# Changes to a nanobody at its interface with PqqD

One leucine on a helix of coenzyme PQQ synthesis protein D (PqqD), from Actinomycetes, lay where the starting nanobody's CDR1 and CDR2 loops converged. Around it, the target site combined hydrophobic and charged helical residues with an exposed strand.

Target sequence: MILALADGVSFRQTNTGLVMLFNRVSGIMYELNETAAEIAKIVADGATRLDELVDRMCVAFDGDSALIGEDTRRFVSDFIKLGIVTAREGED

Starting nanobody: EVKLVESGGGLVQPGGSLRLSCAASGSILIFWAIGWYRQTPGKQRDLVADILVNGILRYGDSVKGRFTISRDNTKNTVYLQMNSLKPEDTAVYYCYGLDFDDREYWGQGTQVTVSS

Computed backbone of the complex, before any changes:
Amino acid sequence: MILALADGVSFRQTNTGLVMLFNRVSGIMYELNETAAEIAKIVADGATRLDELVDRMCVAFDGDSALIGEDTRRFVSDFIKLGIVTAREGED
Amino acid sequence: EVKLVESGGGLVQPGGSLRLSCAASGSILIFWAIGWYRQTPGKQRDLVADILVNGILRYGDSVKGRFTISRDNTKNTVYLQMNSLKPEDTAVYYCYGLDFDDREYWGQGTQVTVSS
Repeated sequence: MILALADGVSFRQTNTGLVMLFNRVSGIMYELNETAAEIAKIVADGATRLDELVDRMCVAFDGDSALIGEDTRRFVSDFIKLGIVTAREGED
Repeated sequence: EVKLVESGGGLVQPGGSLRLSCAASGSILIFWAIGWYRQTPGKQRDLVADILVNGILRYGDSVKGRFTISRDNTKNTVYLQMNSLKPEDTAVYYCYGLDFDDREYWGQGTQVTVSS
């Protein structure tokens, strides 16, 4: 599963660390918590495999890797449902 | 079954503030999204702000930085703090919830009027 930001979604980060996504099609801004912000940051940087994303989240956060992985997959699922992340099978 | 009841609307001068409340008759944890839409005559209802079950906040871009959404889980209540109000914020504001079966719940609405 390869993840990318949906067309029309922009990533913004302030110098104080606040992370926002803006969907230009819907006119909706998303204010992200710390976990969601890291996920969005990684995916915004380029098309990202889900297993690679989970590995990078485990590096970025202290704690149980299984719990971090579960939270990461939950946030990804929600981002897909909201239409701010797209997923496709395979690799480019 | 769960009912949403808005309060706190009214008439306010430009630059003023209002705080809207949405009281749920049951647990708000049945909603994966709960918050506020608004509607002006002749237009569709537009998202103002909501809170997702995972803690992500959504805002319409015209209200970001001026409006703040929050909730109190012990009271099953969602709040909308509206600051720096403008005449274009004049609308009927609806409390809105979307449950995990994608059923929509709407309050009856509260009028907010921003006028000199």

All structures and shifts in binding were predicted by computation, and none was checked by experiment. Numbering is sequential along each chain and follows no antibody scheme.

## L52→P, G55→A, L57→W and R58→K

When these four CDR2 changes were introduced into the starting design, predicted binding was greatly weakened. Binder L57 had formed a backbone hydrogen bond with target E31, while binder L52 and R58 had both touched target L82. The candidate could not be placed reliably, and no single change could be blamed.

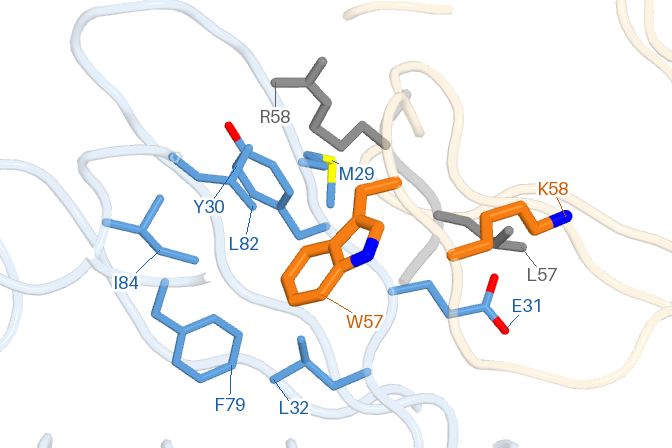
L57→W and R58→K near target M29, Y30, E31 and L82, with old side chains gray, new ones orange and target residues blue. The close-ups each come from a single predicted structure, whose polar contacts are dashed; a bond that most other predictions lack is treated as absent in the text.

## L57→M

Under L57→M, the modelled interaction was strongly disfavoured. The leucine had rested against target E31, whereas methionine gave no dependable binding geometry. The contacts did not explain so large a loss from so mild a change.

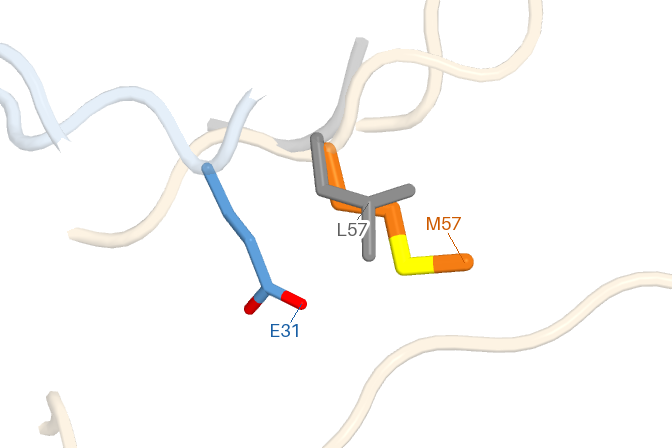
L57→M, laid onto the earlier pose, beside target E31.

## L52→I

With L52→I, predicted affinity worsened. Leucine had touched target L82, and the candidate's position on the target was uncertain. Isoleucine branches closer to the backbone, but that alone did not establish a cause.

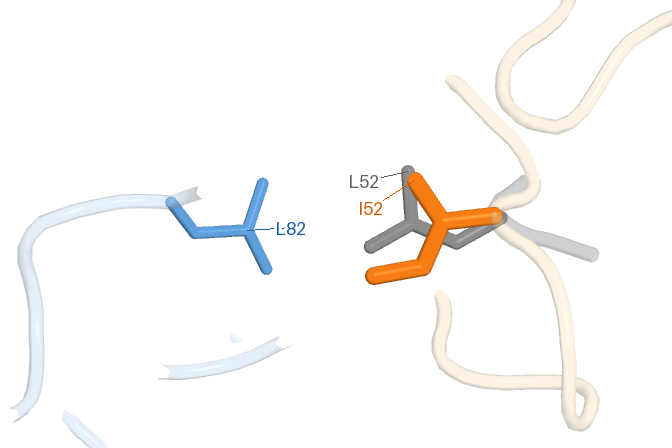
L52→I beside target L82.

## R58→I

Once R58→I was applied, computed binding went down sharply. Arginine had stretched across target I28, Y30 and L82, touching both strand and helix. No reliable complex emerged with isoleucine, which may have lacked the necessary reach.

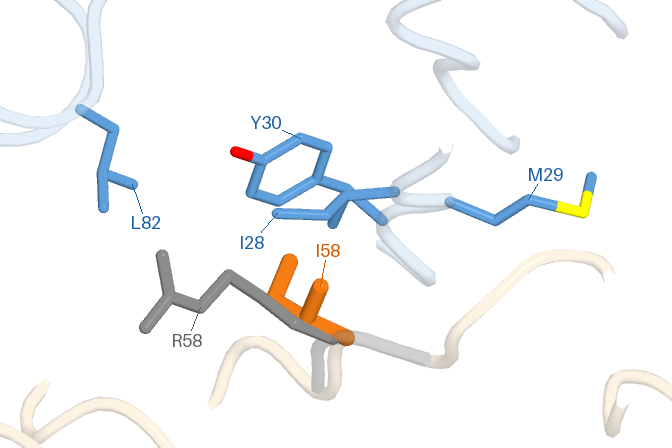
R58→I, laid onto the earlier pose, with target I28, M29, Y30 and L82.

## L57→K

In this binder, still the starting design, L57→K boosted predicted binding. Lysine kept leucine's backbone hydrogen bond and packing with target E31 and added a salt bridge to it. Its hydrocarbon stem probably stood in for leucine while its amine met the carboxylate. The candidate became the running best.

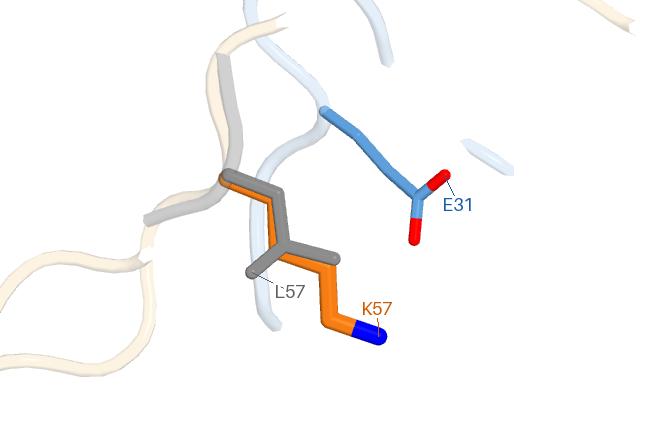
L57→K beside target E31.

## W32→F and N54→G

When W32→F and N54→G were introduced into the running best, modelled binding was weakened. In CDR1, phenylalanine kept tryptophan's contact with target K81 but lost L82. In CDR2, glycine retained the backbone hydrogen bond to target N33 but gave up packing against F75 and a hydrogen bond to D78. Either loss could have mattered.

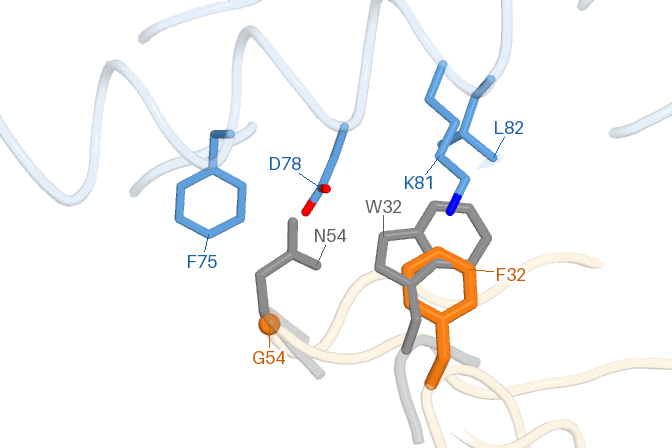
W32→F and N54→G with target F75, D78, K81 and L82.

## N54→S, G55→F, I56→L and Y59→F

Under these changes, the predicted interaction was heavily disfavoured. Binder I56 had nestled among target Y30, L32, A36, F75 and F79, and binder Y59 had paired with the backbone of target M29. Reshaping this stretch may have spoiled the hydrophobic fit, although no trustworthy complex was available to show it.

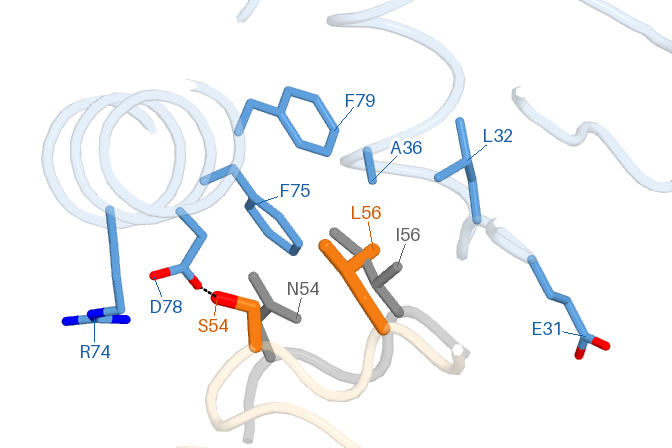
I56→L and N54→S near target L32, A36, F75, D78 and F79.

## G55→Y, I56→D, K57→Y and R58→V

With this set, computed affinity worsened greatly, and the binding mode was unresolved. In the old arrangement, aspartate would have carried a charge into the hydrophobic pocket, and tyrosine would have forfeited the salt bridge to target E31. Both were plausible causes, but neither was isolated.

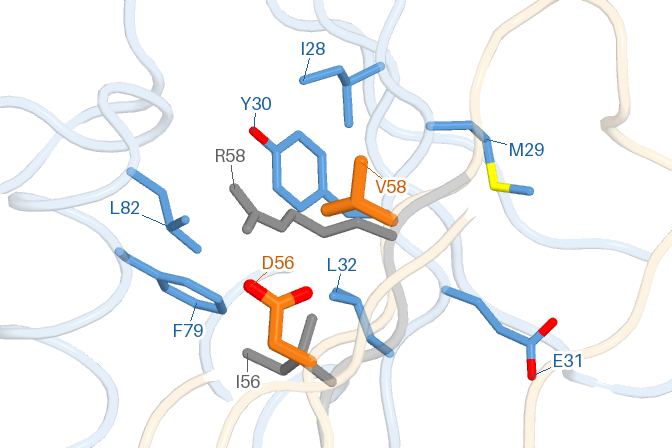
I56→D and R58→V, laid onto the earlier pose, near target I28, Y30, L32, F79 and L82.

## G55→L and Y59→L

Once G55→L and Y59→L were applied, predicted binding fell steeply. Binder G55 had only grazed target N33, while binder Y59 had lain against target M29 and E31. The candidate had no convincing placement, perhaps because the loop needed glycine's flexibility or the strand contact needed the aromatic ring.

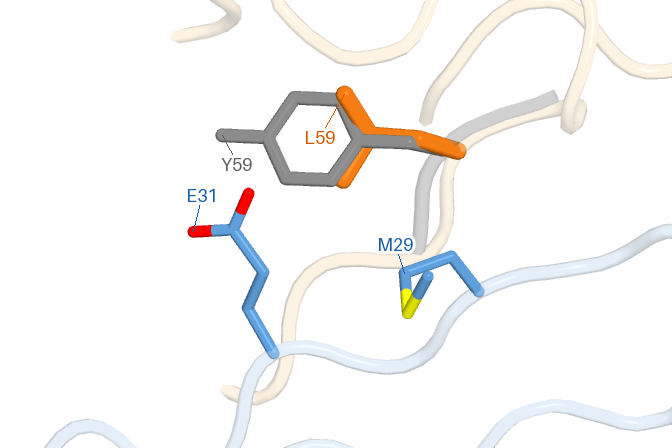
Y59→L beside target M29 and E31.

## L52→T, N54→G, L98→E and F100→Y

Together, these changes boosted predicted binding. Threonine kept the contact with target L82 and added packing and a hydrogen bond to D78, possibly making up for the bond that glycine gave up. Binder I56 exchanged target Y30 for L82, and binder D61 lost its backbone bond to target G27.

CDR3 positions 98 and 100 made no lasting target contact before or after. Credit could not be divided, and all four changes entered the running best.

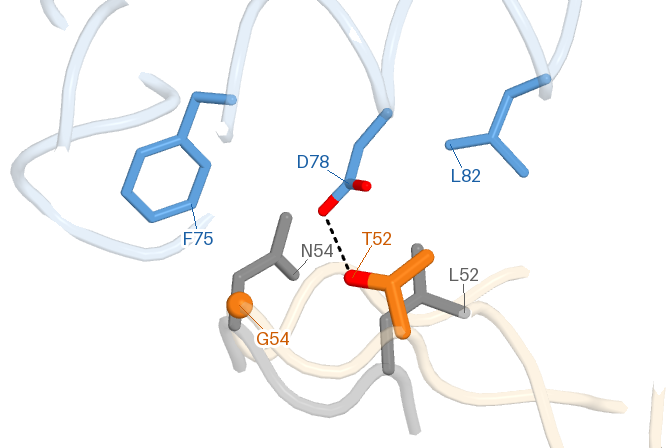
N54→G and L52→T with target F75, D78 and L82.

## G54→K and Y100→T

When G54→K and Y100→T were introduced, computed binding was weakened. Lysine gained a salt bridge to target D71 and packing against F75, and position 100 still had no steady contact. However, binder T52 stopped packing against target D78, as did binder Y59 against target M29. The new salt bridge apparently did not offset the costs of the pair.

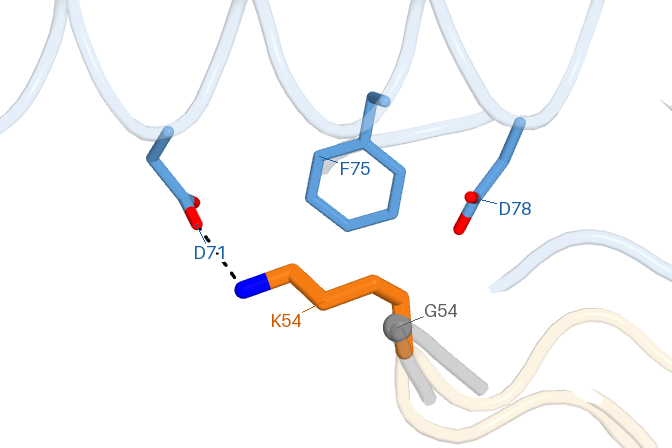
G54→K with target D71, F75 and D78.

## W32→F and G54→N

Under W32→F and G54→N, the modelled interaction was favoured. Phenylalanine touched target D78 as well as K81 and L82, and asparagine recovered its contact with F75 and hydrogen bond to D78. Binder T52 let go of target D78, while binder E98 gained a salt bridge to target K81.

Both changes were carried forward. W32→F had earlier been part of a losing pair, which suggested that the result depended on N54 or other surrounding residues.

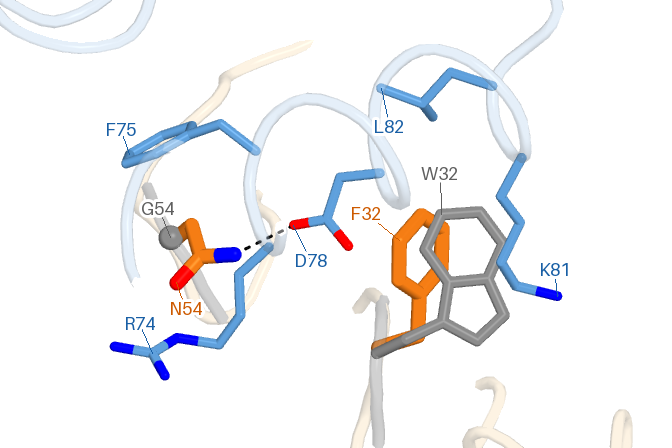
G54→N and W32→F with target R74, F75, D78, K81 and L82.

## V53→R

With V53→R, predicted affinity improved, and the candidate became the running best. Neither side chain at this CDR2 position held a persistent contact with the target, so the contacts left the gain unexplained.

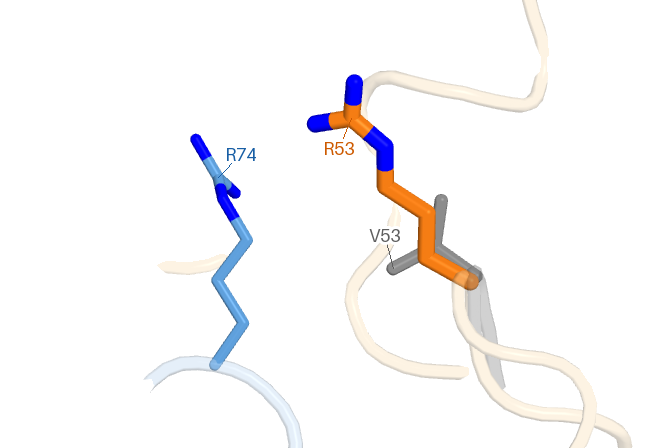
V53→R shown with target R74.

## K57→N

Once K57→N was applied, computed binding went down. Asparagine kept the backbone pairing with target E31 but replaced the salt bridge and packing with a hydrogen bond. Binder Y59 gained contact with target E31, and binder I56 lost target A36. A short, neutral side chain seemed a poorer partner for the glutamate.

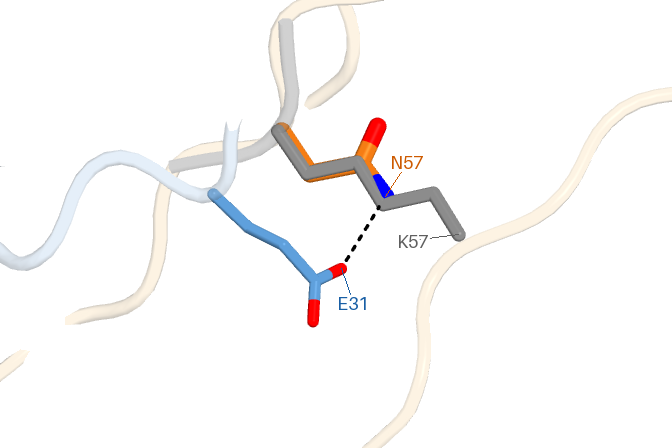
K57→N beside target E31.

## F32→Y

In this binder, F32→Y reduced predicted binding. The ring kept its contact with target K81 but lost D78 and L82, possibly because accommodating the hydroxyl shifted it along the helix.

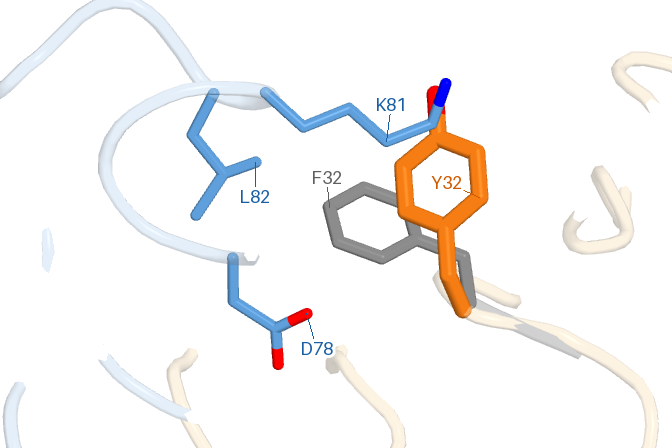
F32→Y with target D78, K81 and L82.

## F32→E and Y100→R

When F32→E and Y100→R were introduced, modelled binding was greatly weakened. Glutamate lost the ring's packing and brought a negative charge close to target D78, probably repelling it. Binder Y100 had brushed that aspartate, whereas arginine made no steady contact. Binder L47, T52 and E98 also lost their respective contacts with target I28, L82 and K81. The effects of the two changes were not separable.

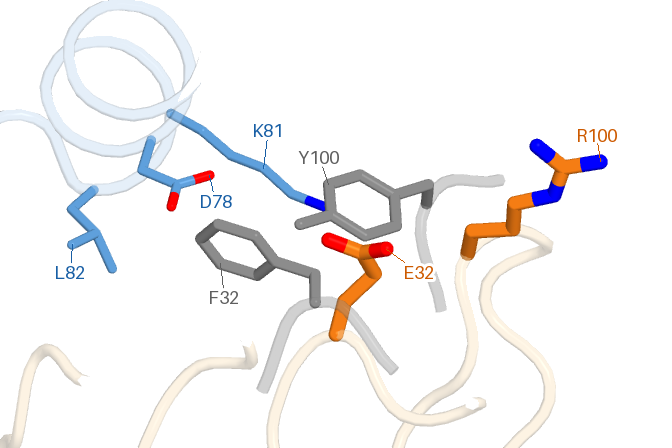
F32→E and Y100→R with target D78, K81 and L82.

## F32→H

Under F32→H, the predicted interaction was strongly disfavoured. Histidine touched target K81 but no longer D78 or L82, and binder E98 lost its salt bridge. The smaller, more polar ring probably covered this helix face less well.

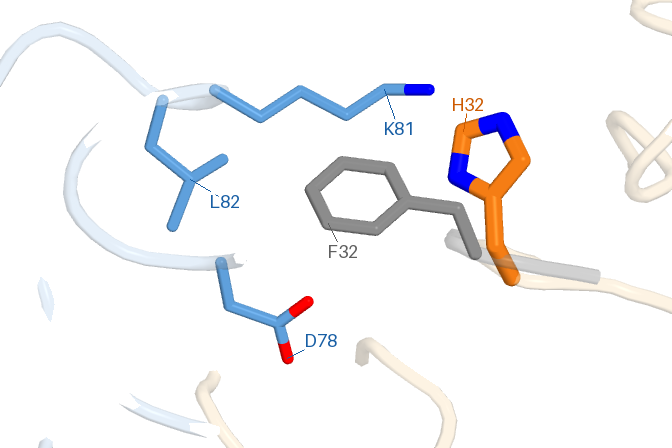
F32→H with target D78, K81 and L82.

## The resulting design

The overall best design carried W32→F, L52→T, V53→R, L57→K, L98→E and F100→Y. It was predicted to bind far better than the starting nanobody, and its interface was modelled with confidence.

Final sequence: EVKLVESGGGLVQPGGSLRLSCAASGSILIFFAIGWYRQTPGKQRDLVADITRNGIKRYGDSVKGRFTISRDNTKNTVYLQMNSLKPEDTAVYYCYGEDYDDREYWGQGTQVTVSS

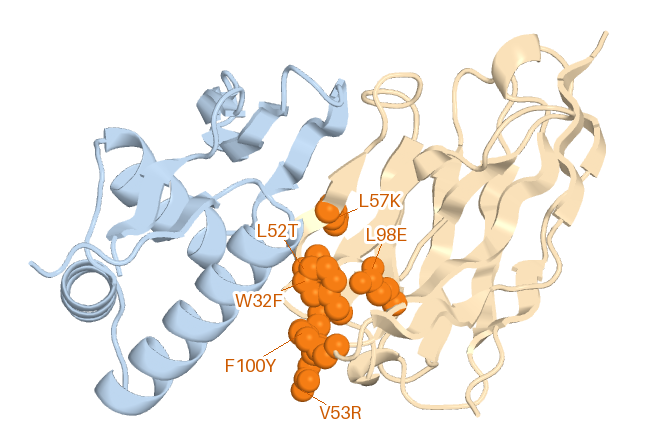
The whole final complex, with the target pale blue, the binder pale orange and side chains that differ from the start as orange spheres.

## What the predictions favoured

CDR2 carried most of the interface. The predictions favoured backbone pairing of binder K57 and Y59 with target E31 and M29, with a long, positive side chain at position 57. The best design also kept hydrophobic I56 in the pocket between strand and helices, long R58 across target I28, Y30 and L82, and the N54 amide bonded to target D78. Small, polar T52 was accommodated, and R53 helped without an evident contact.

Along the helix, the predictions favoured a nonpolar aromatic ring at binder position 32, where phenylalanine beat tyrosine and histidine, accompanied by acidic E98 and D102 facing target K81. They argued against isoleucine at binder position 52 or 58 and methionine or asparagine at 57. Acids at 32 or 56 and replacements for G55 or Y59 also appeared best avoided, although these were tried only alongside other changes.